The target is the archaeal UPF0147 protein EU519_00485: MDPETQKSIDQSKHLLKQISEDSSVPRNIRRAANEAIAVLENEADSPAARAQNAISMLDEPSQDPNCPNHARTKIWHVSSLLEPIRD

The starting binder is a nanobody: DVQLVESGGGLVQPGGSLRLSCAASGRTSSIKVMGWFRQAPGKEREFIGAILWSLGWLYYAVSEKGRFTISRDNSKNTLYLQMNSLRPEDTAVYYCAAMIEIAEDLPEEYYDYWGQGTLVTVSS

In silico complex, binder last:
Amino acid sequence: MDPETQKSIDQSKHLLKQISEDSSVPRNIRRAANEAIAVLENEADSPAARAQNAISMLDEPSQDPNCPNHARTKIWHVSSLLEPIRD
Amino acid sequence: DVQLVESGGGLVQPGGSLRLSCAASGRTSSIKVMGWFRQAPGKEREFIGAILWSLGWLYYAVSEKGRFTISRDNSKNTLYLQMNSLRPEDTAVYYCAAMIEIAEDLPEEYYDYWGQGTLVTVSS
């Protein structure tokens, strides 16, 4: 795997973990963050597939009106790191 | 460098509608987030909403729910603000702004480039 791609995945997982561990974030959004982490860790998929799957998990939470702003910007940051990943 | 130019402002009657445009030029591939702000005379600049440029994900300030719609046209590097059911208190200079690195939040201090603004006046 390209070193920059691995770095983007690692940073994305770090940001998602911060969301999943934040009790001020609603449960459904914390669950989506954990599911996105699991998708990014699925080594059966290519890096691009993992990235797109994680983005799809985050689409609905990113636009949830109950999502706190600090969680929303982390989700947007994760998506910006993952969106450019190509096989 | 990124240049932003707002247009579409003007005089409109209460209850009317107006669509603002923000054309981006220069190093537009570096843009990560675009947002709309407004500033009424004598008041602080107010955040309206933002869009994640790559995916089109939207966020609106709570106070703007239902009347304003943000959209984009990637082929023209243009951000739009559709304003409906306008009221005199919507009178302000409207600004677009661009963020080239996603910050921890969306307030004005995190935006790197700003347009010069377009005046919207809502008056009978």

The site is a helical surface around target Trp76, which meets binder Val33 from CDR1, Ala50, Leu52, Trp57 and Tyr59 from CDR2, and Ile102 from CDR3. Nearby, binder Glu104 and Leu106 engage target Thr73. All mutations are in the nanobody, numbered sequentially rather than by an antibody scheme. Every structure and outcome here is computed, not measured.

## Mutant 1: position 58

p.Leu58Val ranks higher than the start and becomes the running best. The leucine only grazes target Ser62, Gln63 and Trp76, and valine still grazes the last two, so the contacts do not explain the gain.

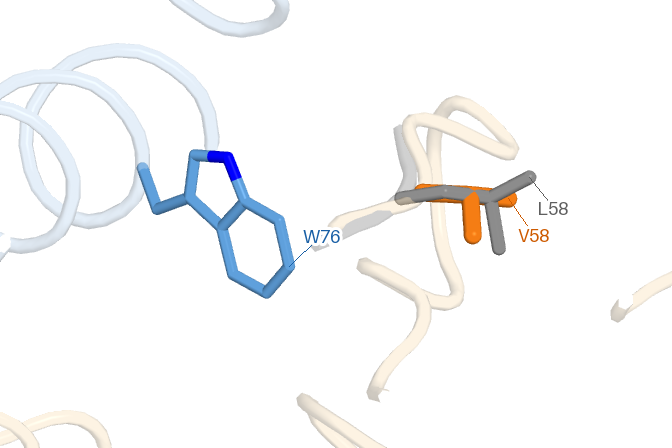
p.Leu58Val beside target Trp76, with the old side chain gray, the new one orange and the target residue blue. In every panel, a dashed line is a polar contact in that particular model; the text follows the consensus of the predictions, so the two can differ.

## Mutant 2: positions 33 and 57

p.Val33Trp/p.Trp57Val ranks far lower than the running best. Binder Val33 normally rests on target Trp76, while binder Trp57 spans target Ile55, Leu58, Asp59, Ser62, Trp76 and Ser79. The mutant cannot be placed reliably, so crowding at 33 and a cavity at 57 are only guesses.

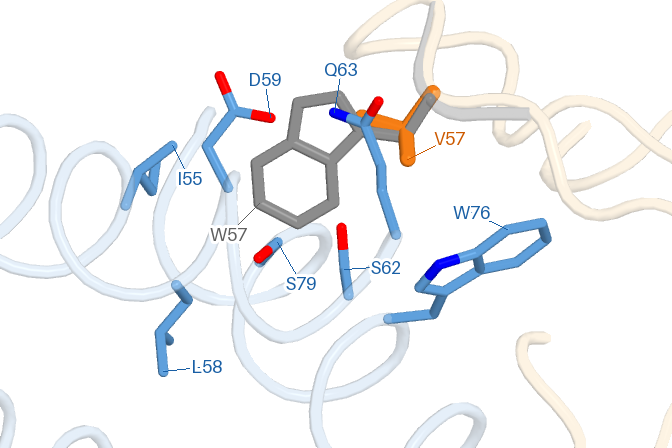
p.Trp57Val laid onto the earlier design's pose, near target Ile55, Leu58 and Trp76.

## Mutant 3: position 57

p.Trp57His ranks worse. Histidine keeps target Asp59 and Trp76 but loses Ile55, Leu58, Ser62 and Ser79. The smaller, more polar ring probably cannot cover this partly hydrophobic patch as an indole does.

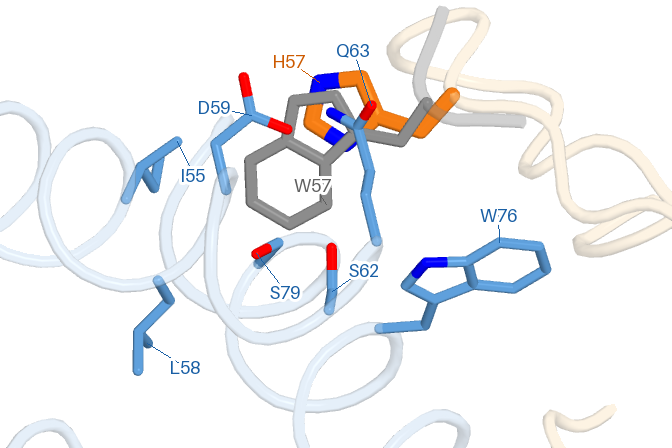
p.Trp57His among target Ile55, Asp59, Ser62 and Trp76.

## Mutant 4: positions 54 and 103

p.Ser54Thr/p.Ala103Ile is predicted to bind more weakly. Threonine lies against target Glu83 as serine does, and isoleucine brushes target Thr73 where alanine has no lasting contact. Binder Trp57 even picks up target Ile75, leaving no evident cause for the drop.

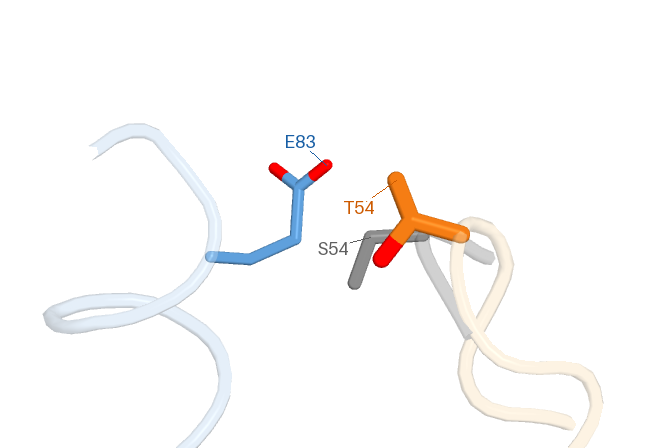
p.Ser54Thr next to target Glu83.

## Mutant 5: positions 102 and 104

p.Ile102Phe/p.Glu104Asp ranks better, and both mutations are carried forward. Phenylalanine keeps the isoleucine's contacts with target Trp76 and His77 and extends to Ser80. Binder residue 104 stays peripheral, shifting from target Thr73 toward His70 and Lys74. A broad ring plausibly suits the aromatic neighbors, though the two effects cannot be separated.

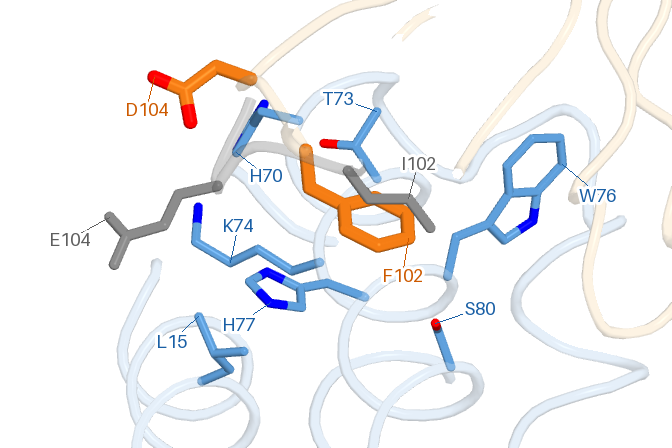
p.Ile102Phe/p.Glu104Asp with target His70, Lys74, Trp76, His77 and Ser80.

## Mutant 6: positions 59, 101, 103 and 107

With p.Tyr59Gly/p.Glu101His/p.Ala103Gly/p.Pro107Gly, the nanobody is predicted to bind more tightly, and all four join the running best. Gly59 gives up the tyrosine's packing against target Arg72 and Trp76. Binder residue 103 still skims target Thr73, and 101 and 107 have no stable contact before or after.

The gains lie elsewhere: target Gln63 now meets binder Trp57 and hydrogen-bonds to the backbone of binder Val58, and binder Leu106 reaches target Trp76. Binder Leu55, meanwhile, leaves target Ser79 and Glu83. The glycines may let the loops settle differently, but no single mutation can take the credit.

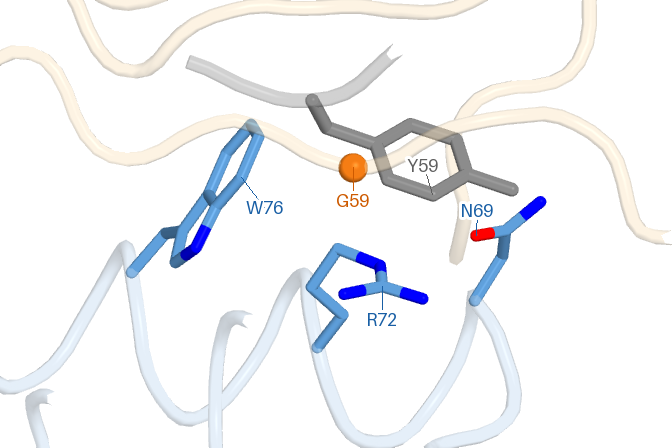
p.Tyr59Gly facing target Asn69, Arg72 and Trp76.

## Mutant 7: positions 52 and 102

p.Leu52Asn/p.Phe102Pro ranks far worse. Asparagine stays on target Trp76 and adds a hydrogen bond to Ser79, while proline keeps target His77 but loses Trp76 and Ser80. Binder Asp104 and Leu106 gain contacts with target Thr73, which apparently cannot make up for less hydrophobic cover around the target's indole.

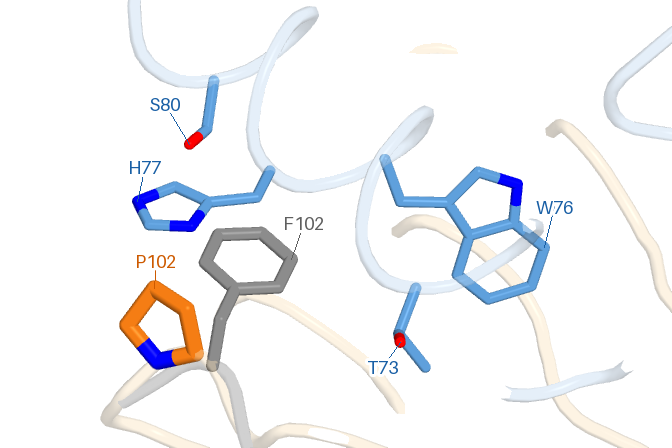
p.Phe102Pro against target Thr73, Trp76, His77 and Ser80.

## Mutant 8: positions 33, 51, 59 and 102

p.Val33Leu/p.Ile51Leu/p.Gly59Glu/p.Phe102Tyr ranks much lower. Both leucines meet target Trp76 much as their predecessors do. Glu59 presses against target Arg72 and Trp76, forming a salt bridge with the arginine, and Tyr102 hydrogen-bonds to target Ser80.

That looks attractive, but binder Trp57 and Val58 lose target Gln63, and binder Leu106 loses target Trp76. These are the contacts gained in mutant 6, so a side chain at 59 may undo that arrangement.

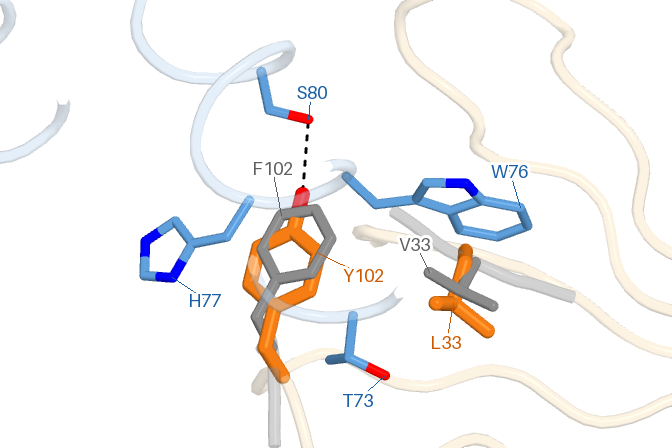
p.Val33Leu/p.Phe102Tyr around target Trp76, His77 and Ser80.

## Mutant 9: positions 32 and 102

Weaker binding is predicted for p.Lys32Arg/p.Phe102Asn. Arginine loses the lysine's faint contact with target Ser80. Asparagine hydrogen-bonds to that serine and keeps target His77, but no longer covers Trp76. Polar contacts again seem a poor exchange for the phenyl ring.

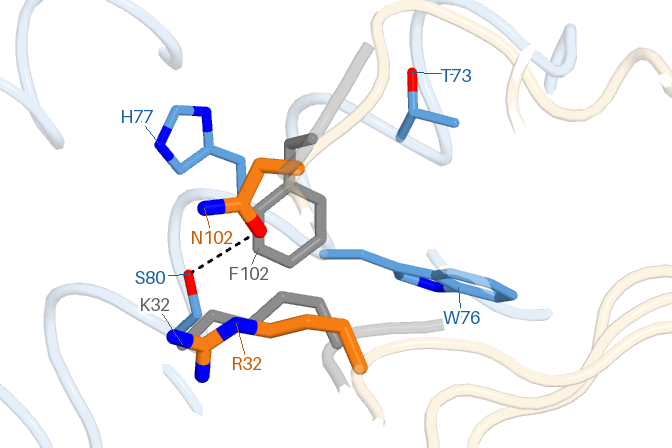
p.Lys32Arg/p.Phe102Asn near target Trp76, His77 and Ser80.

## Mutant 10: positions 58 and 106

p.Val58Ile/p.Leu106Ile ranks lower. The backbone at 58 still bonds to target Gln63, and residue 106 still lies against target Asn69 and Trp76. With the partners unchanged, the contacts offer no explanation.

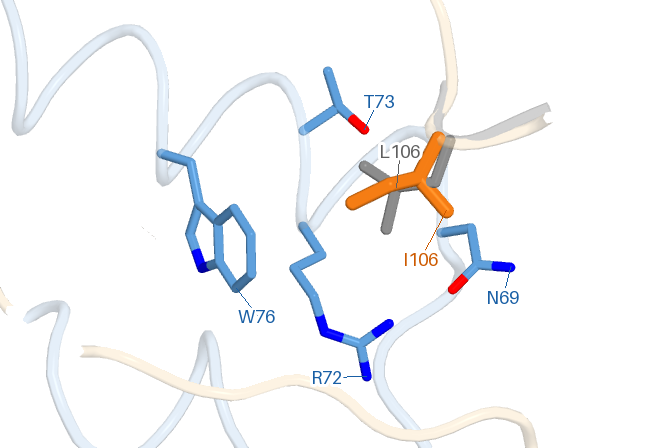
p.Leu106Ile beside target Asn69, Arg72, Thr73 and Trp76.

## Mutant 11: position 52

p.Leu52Met ranks about the same, so leucine stays. Methionine keeps target Trp76 and reaches on to Ser79 and Ser80, while binder Ser54 and Leu55 engage target Glu83. The cost of ordering a more flexible side chain may offset the added contact.

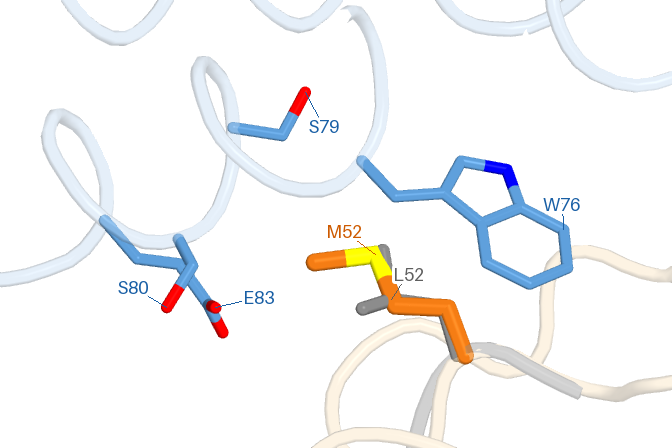
p.Leu52Met with target Trp76, Ser79, Ser80 and Glu83.

## Mutant 12: positions 52, 57, 58 and 105

p.Leu52Val/p.Trp57Arg/p.Val58Ser/p.Asp105Thr is predicted to bind far more weakly. Val52 still meets target Trp76. Arginine forms a salt bridge with target Asp59 but abandons the rest of the tryptophan's patch. Serine loses the backbone bond to target Gln63, and threonine loses the aspartate's packing on target Asn69 and His70. Removing the indole probably contributes, although several losses coincide.

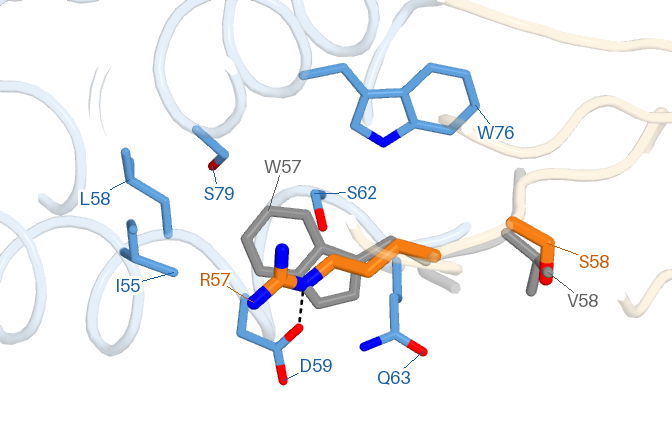
p.Trp57Arg/p.Val58Ser among target Asp59, Ser62, Gln63 and Trp76.

## Mutant 13: position 50

On its own, p.Ala50Tyr ranks far worse. Alanine sits directly against target Trp76; tyrosine also reaches target Arg72 and hydrogen-bonds to the backbone of Ser62. However, binder Trp57 loses target Trp76 and Gln63, and binder Val58 loses its backbone bond. The large ring seems to wedge its neighbors out of place.

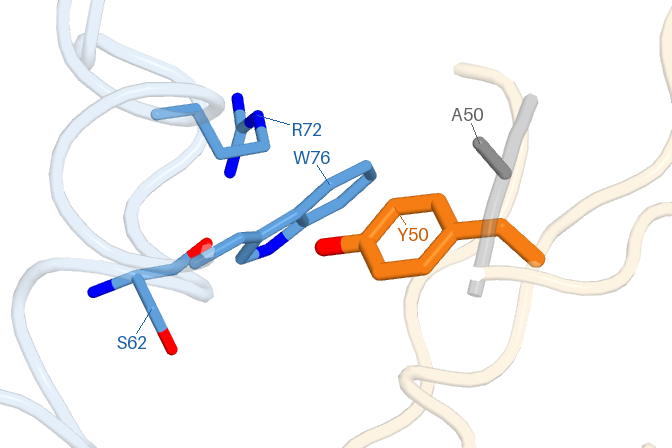
p.Ala50Tyr facing target Ser62, Arg72 and Trp76.

## Mutant 14: positions 58, 59, 102 and 103

Much weaker binding is predicted for p.Val58Thr/p.Gly59Tyr/p.Phe102Pro/p.Gly103Glu. Tyrosine recovers its original contacts with target Asn69, Arg72 and Trp76, and glutamate merely skims target Thr73. But the bond from 58 to target Gln63 disappears, proline loses target Trp76 and Ser80, and binder Asp105 leaves target Asn69 and His70. Both loops appear to suffer.

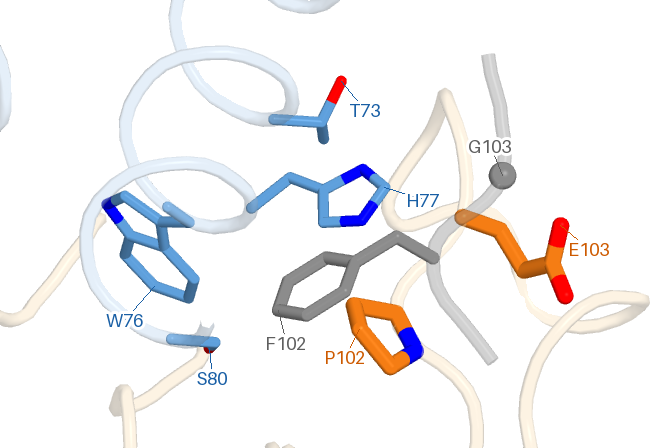
p.Phe102Pro/p.Gly103Glu near target Thr73, Trp76, His77 and Ser80.

## Mutant 15: position 102

p.Phe102Met ranks lower. Methionine retains target Trp76 and His77 but misses Ser80. Because this mutation comes alone, it suggests that hydrophobicity is not enough here, and that the ring's breadth or rigidity matters.

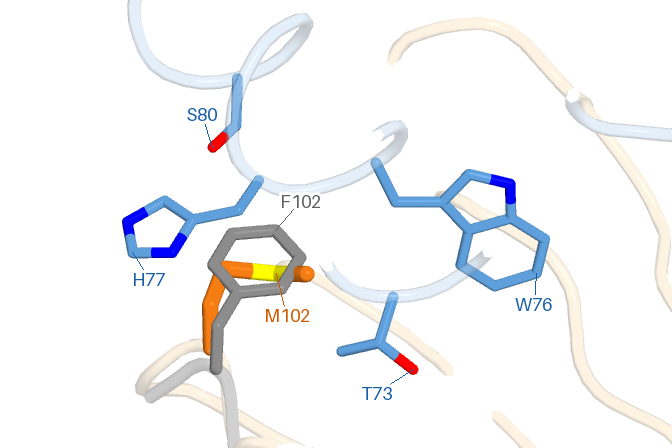
p.Phe102Met against target Trp76, His77 and Ser80.

## Mutant 16: positions 52, 57, 58 and 104

p.Leu52Trp/p.Trp57Gln/p.Val58Ser/p.Asp104Thr ranks worse than the running best. Trp52 covers target Trp76 and adds Ser79, while Thr104 remains peripheral. Glutamine hydrogen-bonds to target Ser62 and Trp76 but gives up Ile55, Leu58, Asp59 and Ser79. The backbone bond to target Gln63 goes too, and binder Ala50 comes off target Trp76. In this combination, an indole at 52 does not seem to replace the one at 57.

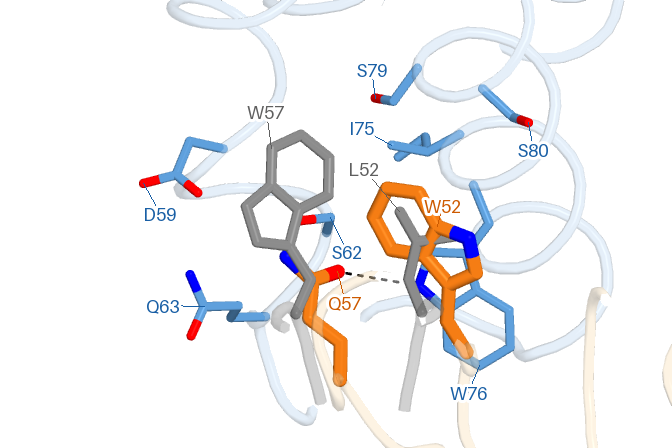
p.Leu52Trp/p.Trp57Gln with target Ser62, Gln63, Trp76 and Ser79.

## The final design

The overall best is mutant 6, which carries p.Leu58Val/p.Tyr59Gly/p.Glu101His/p.Ile102Phe/p.Ala103Gly/p.Glu104Asp/p.Pro107Gly. It ranks far higher than the start, and its interface is predicted with confidence.

Its sequence is: DVQLVESGGGLVQPGGSLRLSCAASGRTSSIKVMGWFRQAPGKEREFIGAILWSLGWVGYAVSEKGRFTISRDNSKNTLYLQMNSLRPEDTAVYYCAAMIHFGDDLGEEYYDYWGQGTLVTVSS

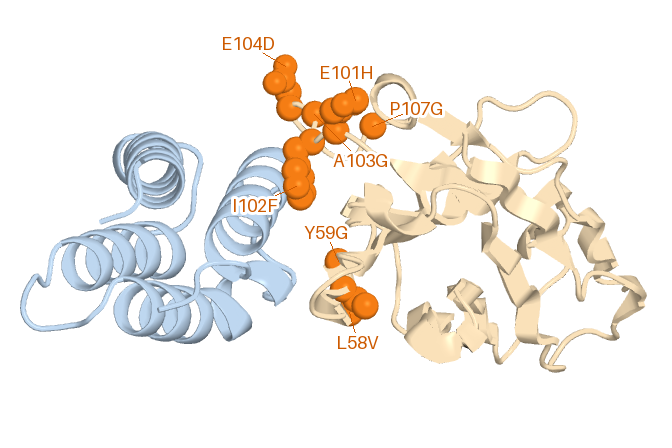
The final complex, with the target pale blue, the binder pale orange and side chains that differ from the start as orange spheres.

## What this target wants

The predictions favor a close, largely hydrophobic enclosure of target Trp76, built from binder Val33, Ala50, Leu52, Trp57, Phe102 and Leu106. Single mutations give the clearest guidance: a broad indole at 57, a phenyl ring at 102, a small residue at 50, and leucine or methionine at 52.

At the rim, they favor valine at binder position 58, with its backbone bonded to target Gln63, and the best design sets binder Asp105 against target Asn69 and His70. Glycine at binder position 59 accompanies this arrangement, though it is only ever tested alongside other mutations.

The changes to avoid are bulk at 50 and replacement of the binder's rings at 57 and 102 with smaller or more polar residues. New hydrogen bonds and salt bridges repeatedly appear in lower-ranking mutants, so each should be weighed against the packing it displaces.